Minibinder design against a Bacillota nucleotidyl transferase domain protein

The target was a polymerase nucleotidyl transferase domain-containing protein from Bacillota, possibly represented here by a single domain.

Target sequence: MENYTNLLEKLIPELVRIFQGSITSIILYGSVARGTQTEESDIDIAVLVGSYTKEMHEQMTDLVVDLELEYDKVLSVLLIDYDKFTEWENGSYCIKGGLRYLLHYIG

Starting minibinder, 84 residues: PERRTERRRSRHGIDFIITYIRDGDIITVILEFEVVSVEKRKAAHRVQFDVDLELIRQGYMPIDVSLRLRGNRLTIRIIARRIN

A model of the two together, with the target as the first chain:
Amino acid sequence: MENYTNLLEKLIPELVRIFQGSITSIILYGSVARGTQTEESDIDIAVLVGSYTKEMHEQMTDLVVDLELEYDKVLSVLLIDYDKFTEWENGSYCIKGGLRYLLHYIG
Amino acid sequence: PERRTERRRSRHGIDFIITYIRDGDIITVILEFEVVSVEKRKAAHRVQFDVDLELIRQGYMPIDVSLRLRGNRLTIRIIARRIN
């Protein structure tokens, strides 16, 4: 449990730095969000952005792999166009395993 | 459900196996890599991004990504739903 918390505490500020004002939300989902994770579980993160460059994505990839190696975890990052996300009906967007916890950053 | 499997070489310098599974409005893409180095692990994540963008171009929205690492075998599963 502490390993996941420490990873997320490093990940979130760095994602904000990479995407700056384009970031809308960072959402934790999957087994870690539900508290049902095992040692082999990935950490599922959705990052909702308005727009981003290829360079920003490459910076995110480097960050993700560095954190995976530091914490001996696997990170699953889904980068979502915020406008496309809001087009889904009634806001009932559902990621497999259920969306149970939101980490919000409003920039 | 329709299934198709191919072997590919990425422009990011990694070989991989890609499996497409289509069931109605849902397409599942499974990527399998041997990630023996930091560079290969980064390449695998970049392939995943290319696949996400291609799915979006084809009218699908990725709604889930999951990764599993067993030794040096990395499996990435992308689930996407048709938006039109």
């Amino acid at each position: 449990m502490e390993n996941y918390t420490n990873l997320l505490e490093k990940l979130i500020p760095e994602l904000v730095r990479i995407f700056q004002g384009s970031i809308t939300s960072i959402i934790l989902y999957g087994s870690v969000a539900r508290g049902t994770q095992t040692e082999e579980s990935d950490i599922d993160i959705a990052v909702l952005v308005g727009s981003y460059t290829k360079e920003m994505h490459e910076q995110m990839t480097d960050l993700v792999v560095d954190l995976e190696l530091e914490y001996d975890k696997v990170l699953s990052v889904l980068l979502i166009d915020y406008d496309k996300f809001t087009e889904w009906e009634n806001g009932s967007y559902c990621i497999k395993g259920g969306l149970r916890y939101l980490l919000h950053y409003i920039g | 459900p329709e299934r198709r499997t191919e072997r590919r070489r990425s422009r990011h310098g990694i070989d991989f196996i890609i499996t497409y599974i289509r069931d109605g409005d849902i397409i599942t893409v499974i990527l399998e890599f041997e990630v023996v180095s930091v560079e290969k692990r980064k390449a695998a994540h970049r392939v995943q991004f290319d696949v996400d963008l291609e799915l979006i171009r084809q009218g699908y929205m990725p709604i889930d990504v999951s990764l599993r690492l067993r030794g040096n075998r990395l499996t990435i599963r992308i689930i996407a739903r048709r938006i039109n």

The site on the target combined a helical face, where V65 lay among the acidic E58, D62 and E68, with strand residues V74 to I80 and nearby Y29, D42, D44 and W88. The binder met it mainly through helix 1 and strand 4. All structures and binding effects described here were inferred by computation, and none was observed experimentally. Each candidate was made from, and compared with, the best design so far, called the incumbent.

The first candidate carried D64A, V65A and S66H in strand 4. It was superior by the score and became the incumbent. Binder D64 had hydrogen-bonded to target Y29 but sat near the like charge of target D44. Alanine removed both interactions, while H66 gained a hydrogen bond to D44. A65 gave up packing against target L78, kept its backbone hydrogen bond to target S76 and added one to Y29. Less repulsion and better hydrogen bonding may both have helped, but no substitution was tested alone.

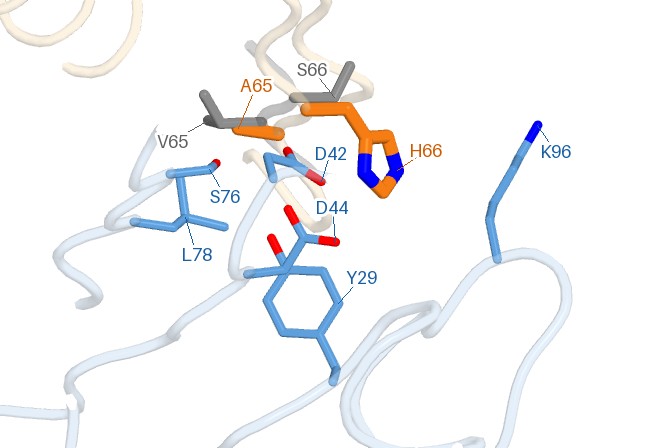
V65A and S66H near target Y29, D44 and S76, with old side chains in gray, new ones in orange and target residues in blue. Only one of the repeated predictions is pictured each time, with dashes for its possible hydrogen bonds; the text counts only contacts that most of the models share.

V38L and F49T in helix 1 were combined with P62Y in strand 4. Predicted binding was far weaker. In the incumbent, V38 had rested against target L69, F49 against target H57 and M60, and P62 against target L78. The candidate could not be placed reliably on the target, so the loss of the aromatic ring at position 49 was only one possible cause.

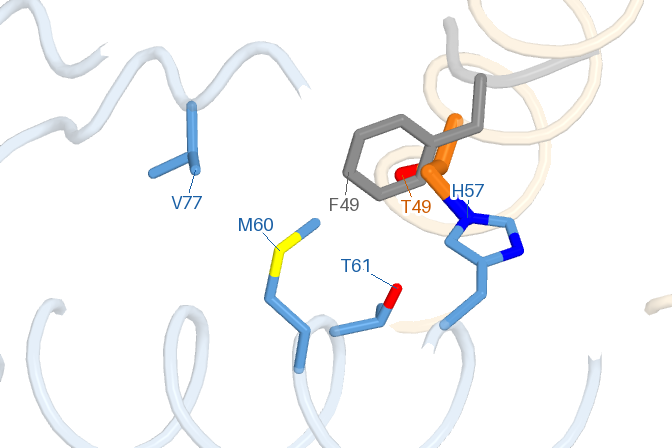
F49T beside target H57, M60 and T61.

R41H, alone in helix 1, was inferior by the score. Arginine had lain against target V65 and formed a salt bridge with target E68. Histidine, shorter and mostly uncharged, kept the packing but not the bridge, which probably accounted for the decline. Binder L69 also lost contact with target V74.

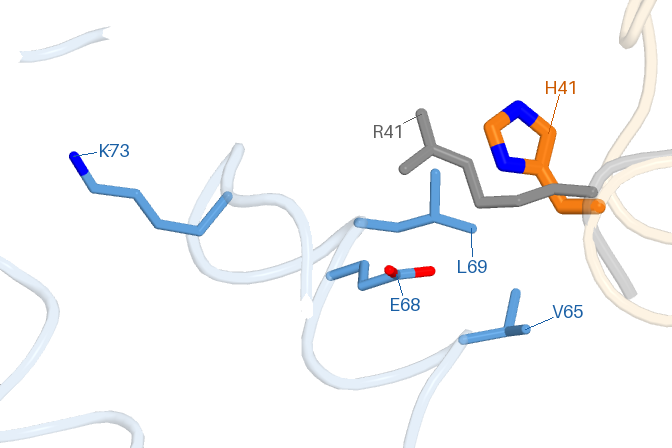
R41H beside target V65 and E68.

R41E reversed the charge at the same position, and predicted binding was weaker. Glutamate still touched target V65 but brought a negative charge close to target E68. Binder L69 again left target V74, and a new salt bridge from binder R68 to target E40 did not compensate. Both replacements suggested that position 41 needed positive charge as well as packing.

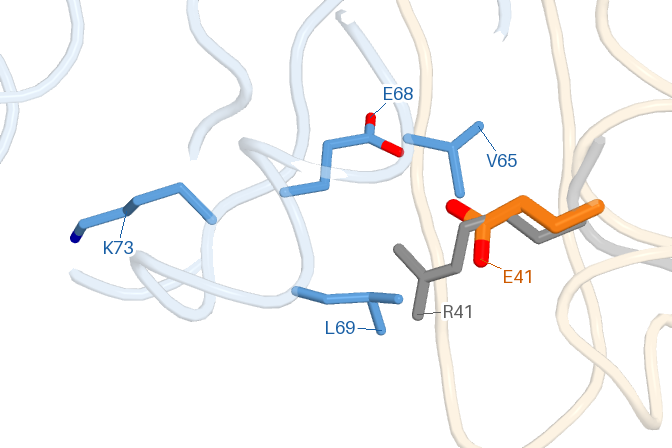
R41E beside target V65, E68 and K73.

The next candidate joined R41E and K42L in helix 1 with I79L in strand 5. It was far inferior by the score and yielded no dependable model of the complex. The substitutions removed the binder's side of the salt bridges from R41 to target E68 and from K42 to target D62, a plausible cause. Binder I79 had made no consistent target contact, although an effect on the fold could not be excluded.

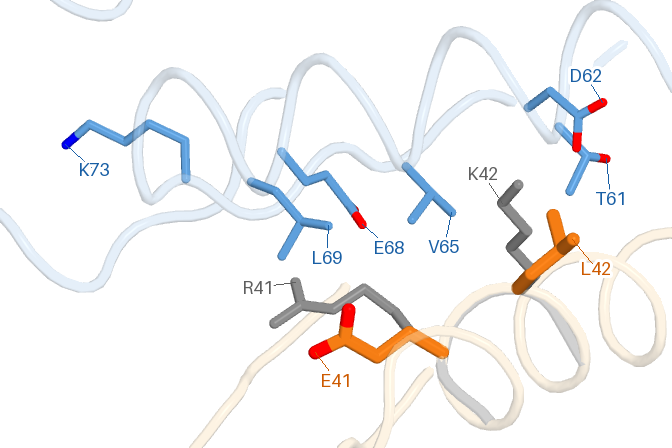
R41E and K42L, overlaid on the earlier design's pose, near target D62, V65 and E68.

With L67M in strand 4, predicted binding was stronger, and the substitution was carried forward. Like leucine, methionine made a backbone hydrogen bond to target D42 and lay against target V74 and S76. Its flexible, unbranched chain may have fitted that surface better, but the unchanged contacts did not explain the gain.

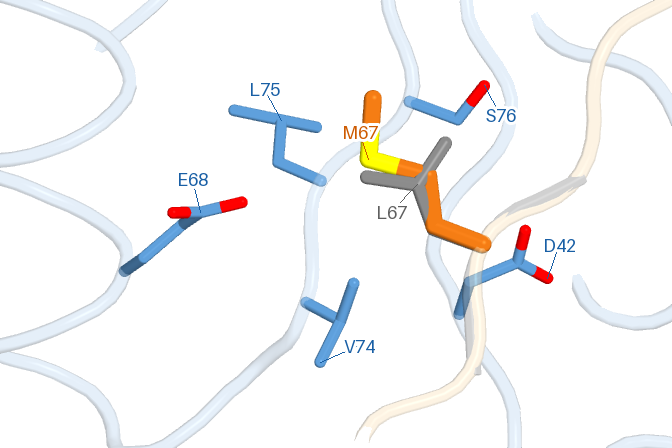
L67M beside target D42, V74 and S76.

V38W in helix 1 and R81H in strand 5 left predicted binding about the same, so neither was kept. Where valine had touched target L69, tryptophan also covered target V65 and E68. Position 81 traded target S92 for W88 and C94, and binder I83 reached target E87. Binder K42, however, lost its packing against target T61 and D62, possibly offsetting these additions.

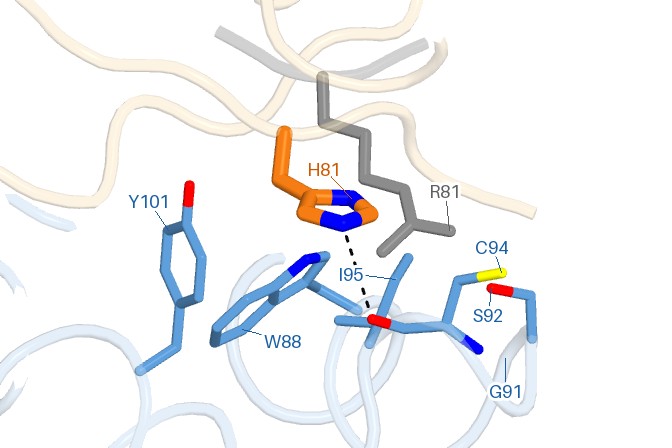
R81H among target W88, S92 and C94.

M61L in strand 4 was level with the incumbent by the score and was set aside. Both side chains nestled against target K84 and W88, suggesting that this patch accepted either of these similarly sized hydrophobic residues.

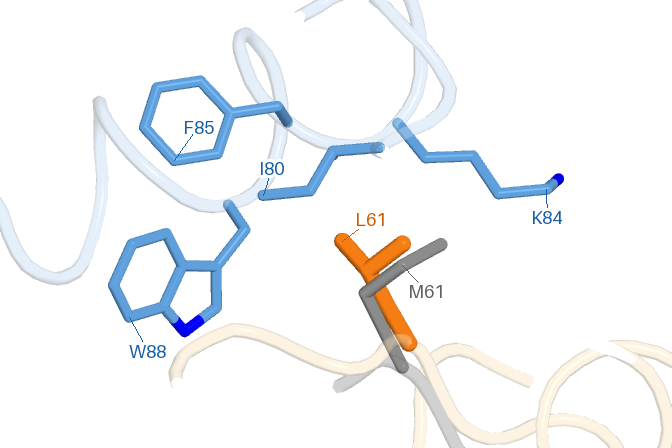
M61L beside target K84, F85 and W88.

F49H and D52V, both in helix 1, gave a candidate that was superior by the score and took over as incumbent. H49 preserved phenylalanine's packing against target H57 and L79 and turned its contact with target Y52 into a hydrogen bond. V52 settled against target L78, which aspartate had only grazed. Binder I56 and M61 gained contacts with target K84 and F85, respectively, while binder R46 lost its salt bridge to target D62. A polar ring suited a tyrosine neighbor and a nonpolar side chain suited a leucine, so either substitution could have contributed.

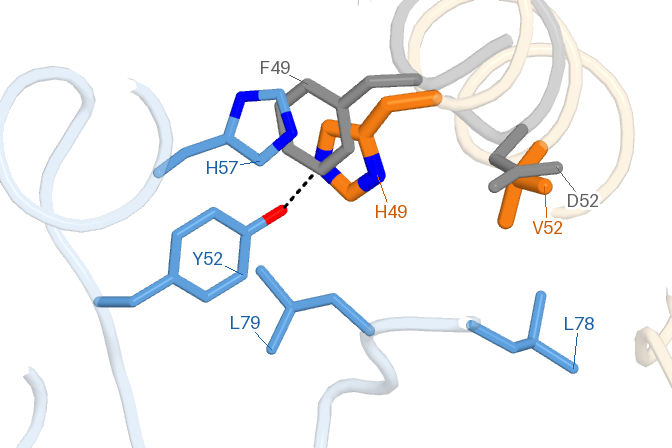
F49H and D52V near target Y52, H57, L78 and L79.

M67R and R70K in strand 4 made predicted binding weaker. R67 retained methionine's contacts and added a hydrogen bond to the backbone of target L75, while position 70 lost a marginal contact with target E40. In helix 1, Q48 gained a hydrogen bond to the backbone of target V77, but V38 left target L69, and H45 exchanged its contacts with target V65 and E68 for packing against T61 and V64. That rearrangement may have cost more than the new bonds returned.

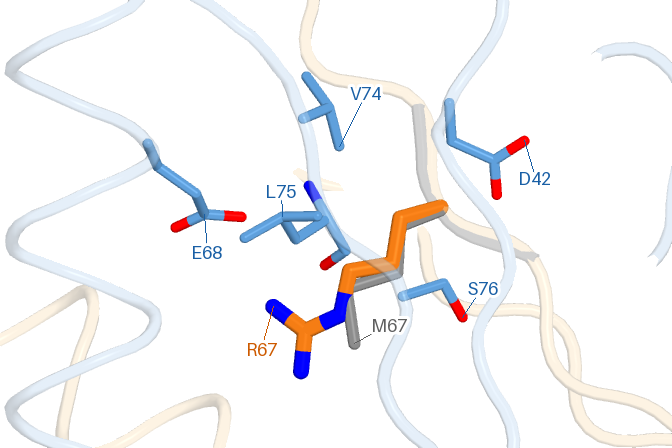
M67R beside target D42, V74, L75 and S76.

A64L in strand 4 made no appreciable difference to the score, and alanine stayed. Either residue leaned on target Y29, and the larger side chain found no additional partner.

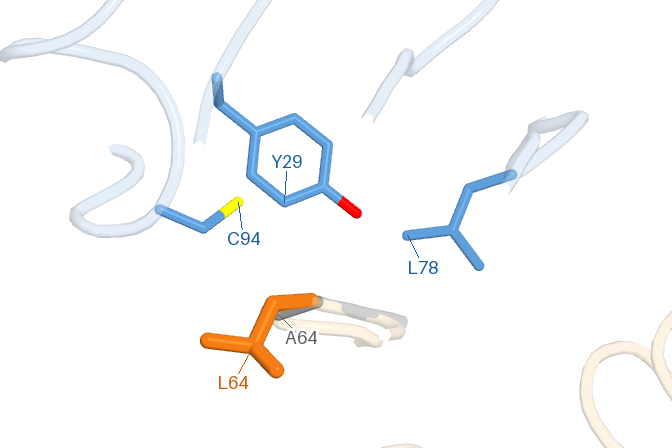
A64L near target Y29, L78 and C94.

Another candidate combined H45R and H49F in helix 1 with M67A in strand 4. It was far inferior by the score. H45 had touched target V65 and hydrogen-bonded to target E68, whereas R45 formed a salt bridge with E68 and a hydrogen bond to the backbone of target L75. F49 kept target H57 but lost Y52 and L79. A67 held its backbone bond to target D42 but no longer covered V74 and S76, although binder H66 gained a backbone bond to S76. The losses seemed to outweigh the new polar contacts, without singling out one substitution.

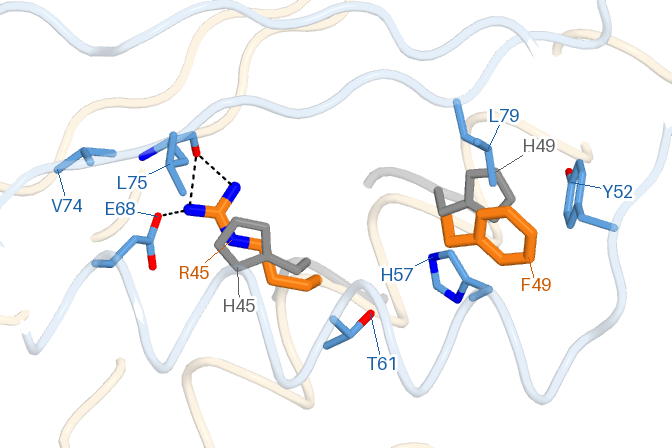
H45R and H49F near target Y52, H57, E68 and L75.

With P62I and A64D in strand 4, predicted binding was essentially unchanged, and the incumbent remained. Position 62 moved from target L78 to W88, and D64 only brushed target Y29 and C94. Binder Q48 gained a hydrogen bond to target S76, while binder V38, H45 and M61 each lost some packing. That aspartate could return, at least alongside I62, cast doubt on charge removal as the main source of the first candidate's gain.

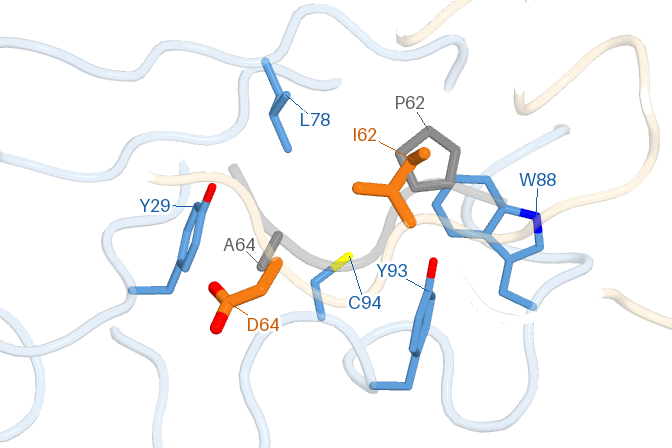
P62I and A64D among target Y29, L78, W88 and C94.

Q48I in helix 1 was inferior by the score. Glutamine had only skimmed target V77 and L78, and isoleucine made no lasting contact, so the incumbent's contacts offered little explanation. Glutamine had hydrogen-bonded to this target strand in some other models, which hinted that a polar side chain was the better match.

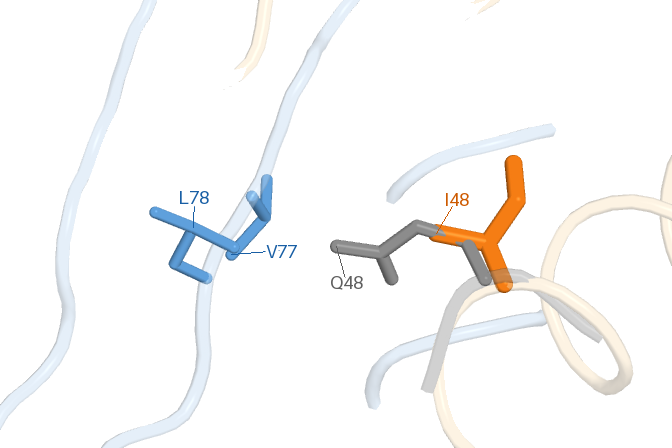
Q48I beside target V77 and L78.

I63L and H66S in strand 4 scored about the same as the incumbent and were not adopted. Position 63 exchanged packing against target Y93 for a glancing contact with target I95. Position 66 lost its hydrogen bond to target D44 but made a backbone bond to target S76. Neither of the old contacts appeared indispensable.

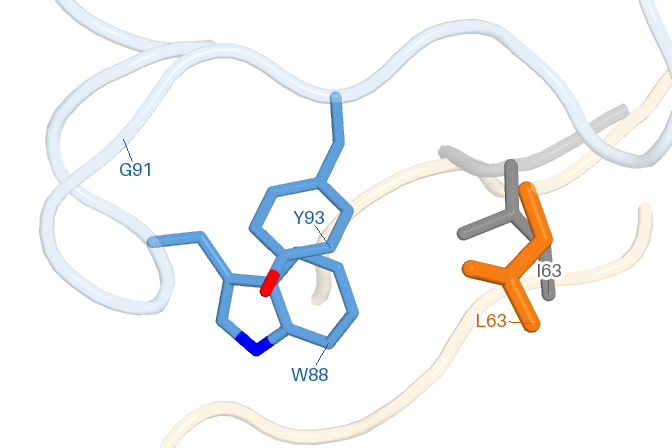
I63L near target W88, G91 and Y93.

R41A and H45R in effect moved an arginine one turn along helix 1. Predicted binding was far weaker, and no trustworthy placement emerged. Binder R41 and H45 had both engaged target V65 and E68, and arginine at position 45 apparently could not stand in for the pair. The result agreed with the earlier replacements of R41, although H45R was never tested alone.

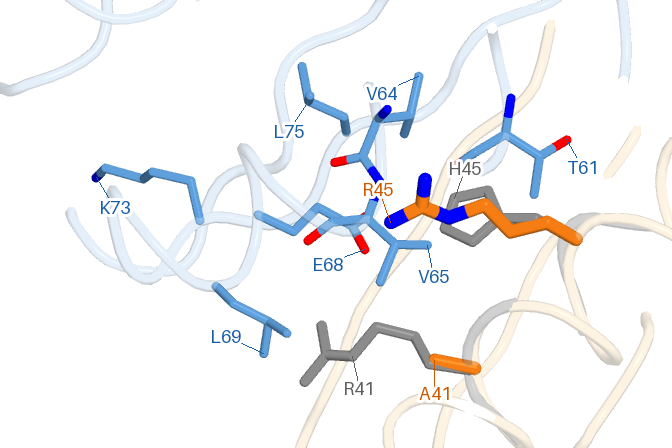
R41A and H45R, overlaid on the earlier design's pose, near target V65 and E68.

P62A and I63E in strand 4 produced a candidate far inferior by the score. The binder shifted, and packing from these positions against target L78 and Y93 gave way to faint contacts around target Y29. Binder H49 lost its hydrogen bond to target Y52, and binder R46 and I56 lost packing against target E58 and K84, although binder H45, Q48 and H49 found new contacts. Since I62 and L63 had been tolerated, the likely problem was reduced nonpolar bulk, a charge beside a hydrophobic patch, or both.

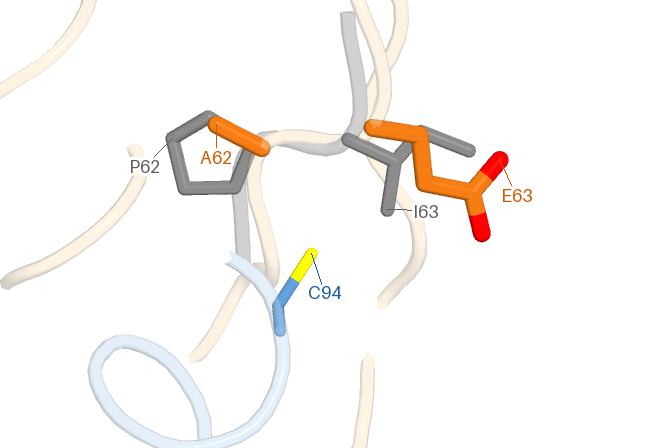
P62A and I63E near target C94, with the old binder overlaid on the new pose.

The best design was the incumbent established by F49H and D52V, which also carried D64A, V65A, S66H and L67M. Its predicted binding was far stronger than that of the starting design, and its interface was modelled with confidence.

Final sequence: PERRTERRRSRHGIDFIITYIRDGDIITVILEFEVVSVEKRKAAHRVQHDVVLELIRQGYMPIAAHMRLRGNRLTIRIIARRIN

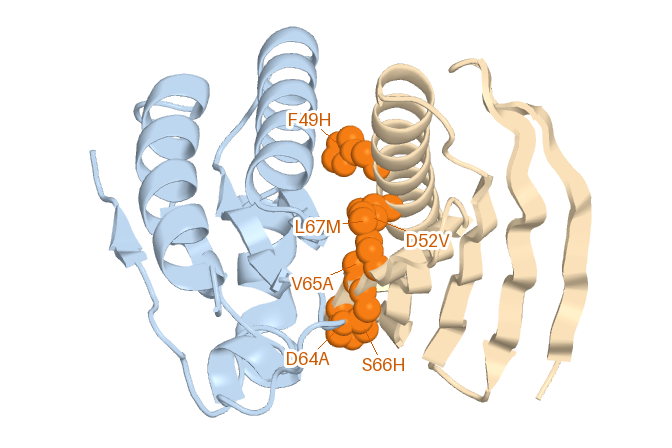
The final complex, with the target in pale blue, the binder in pale orange and side chains that differ from the start as orange spheres.

Against the target's acidic helical face, the predictions favored long basic side chains and hydrogen-bond donors on helix 1: R41 and H45 at target E68, K42 at target D62 and R46 at target E58. The evidence was clearest for R41. Farther along, they favored glutamine over isoleucine at position 48 and, as a pair, a hydrogen-bonding ring at 49 beside target Y52 and a small hydrophobic residue at 52 against target L78.

On strand 4, the predictions favored backbone hydrogen bonds from A65 to target Y29 and S76 and from position 67 to target D42, with methionine at 67 covering target V74 and S76. Nonpolar residues at binder positions 61 to 63 suited target L78, F85, W88 and Y93, with some latitude in their identity, and binder positions 64 and 66 also tolerated alternatives. The changes to avoid were replacing R41 and making combinations that stripped packing from binder positions 49 and 67, or that shrank position 62 while charging 63. Added contacts did not improve predicted binding reliably when established ones were lost in exchange.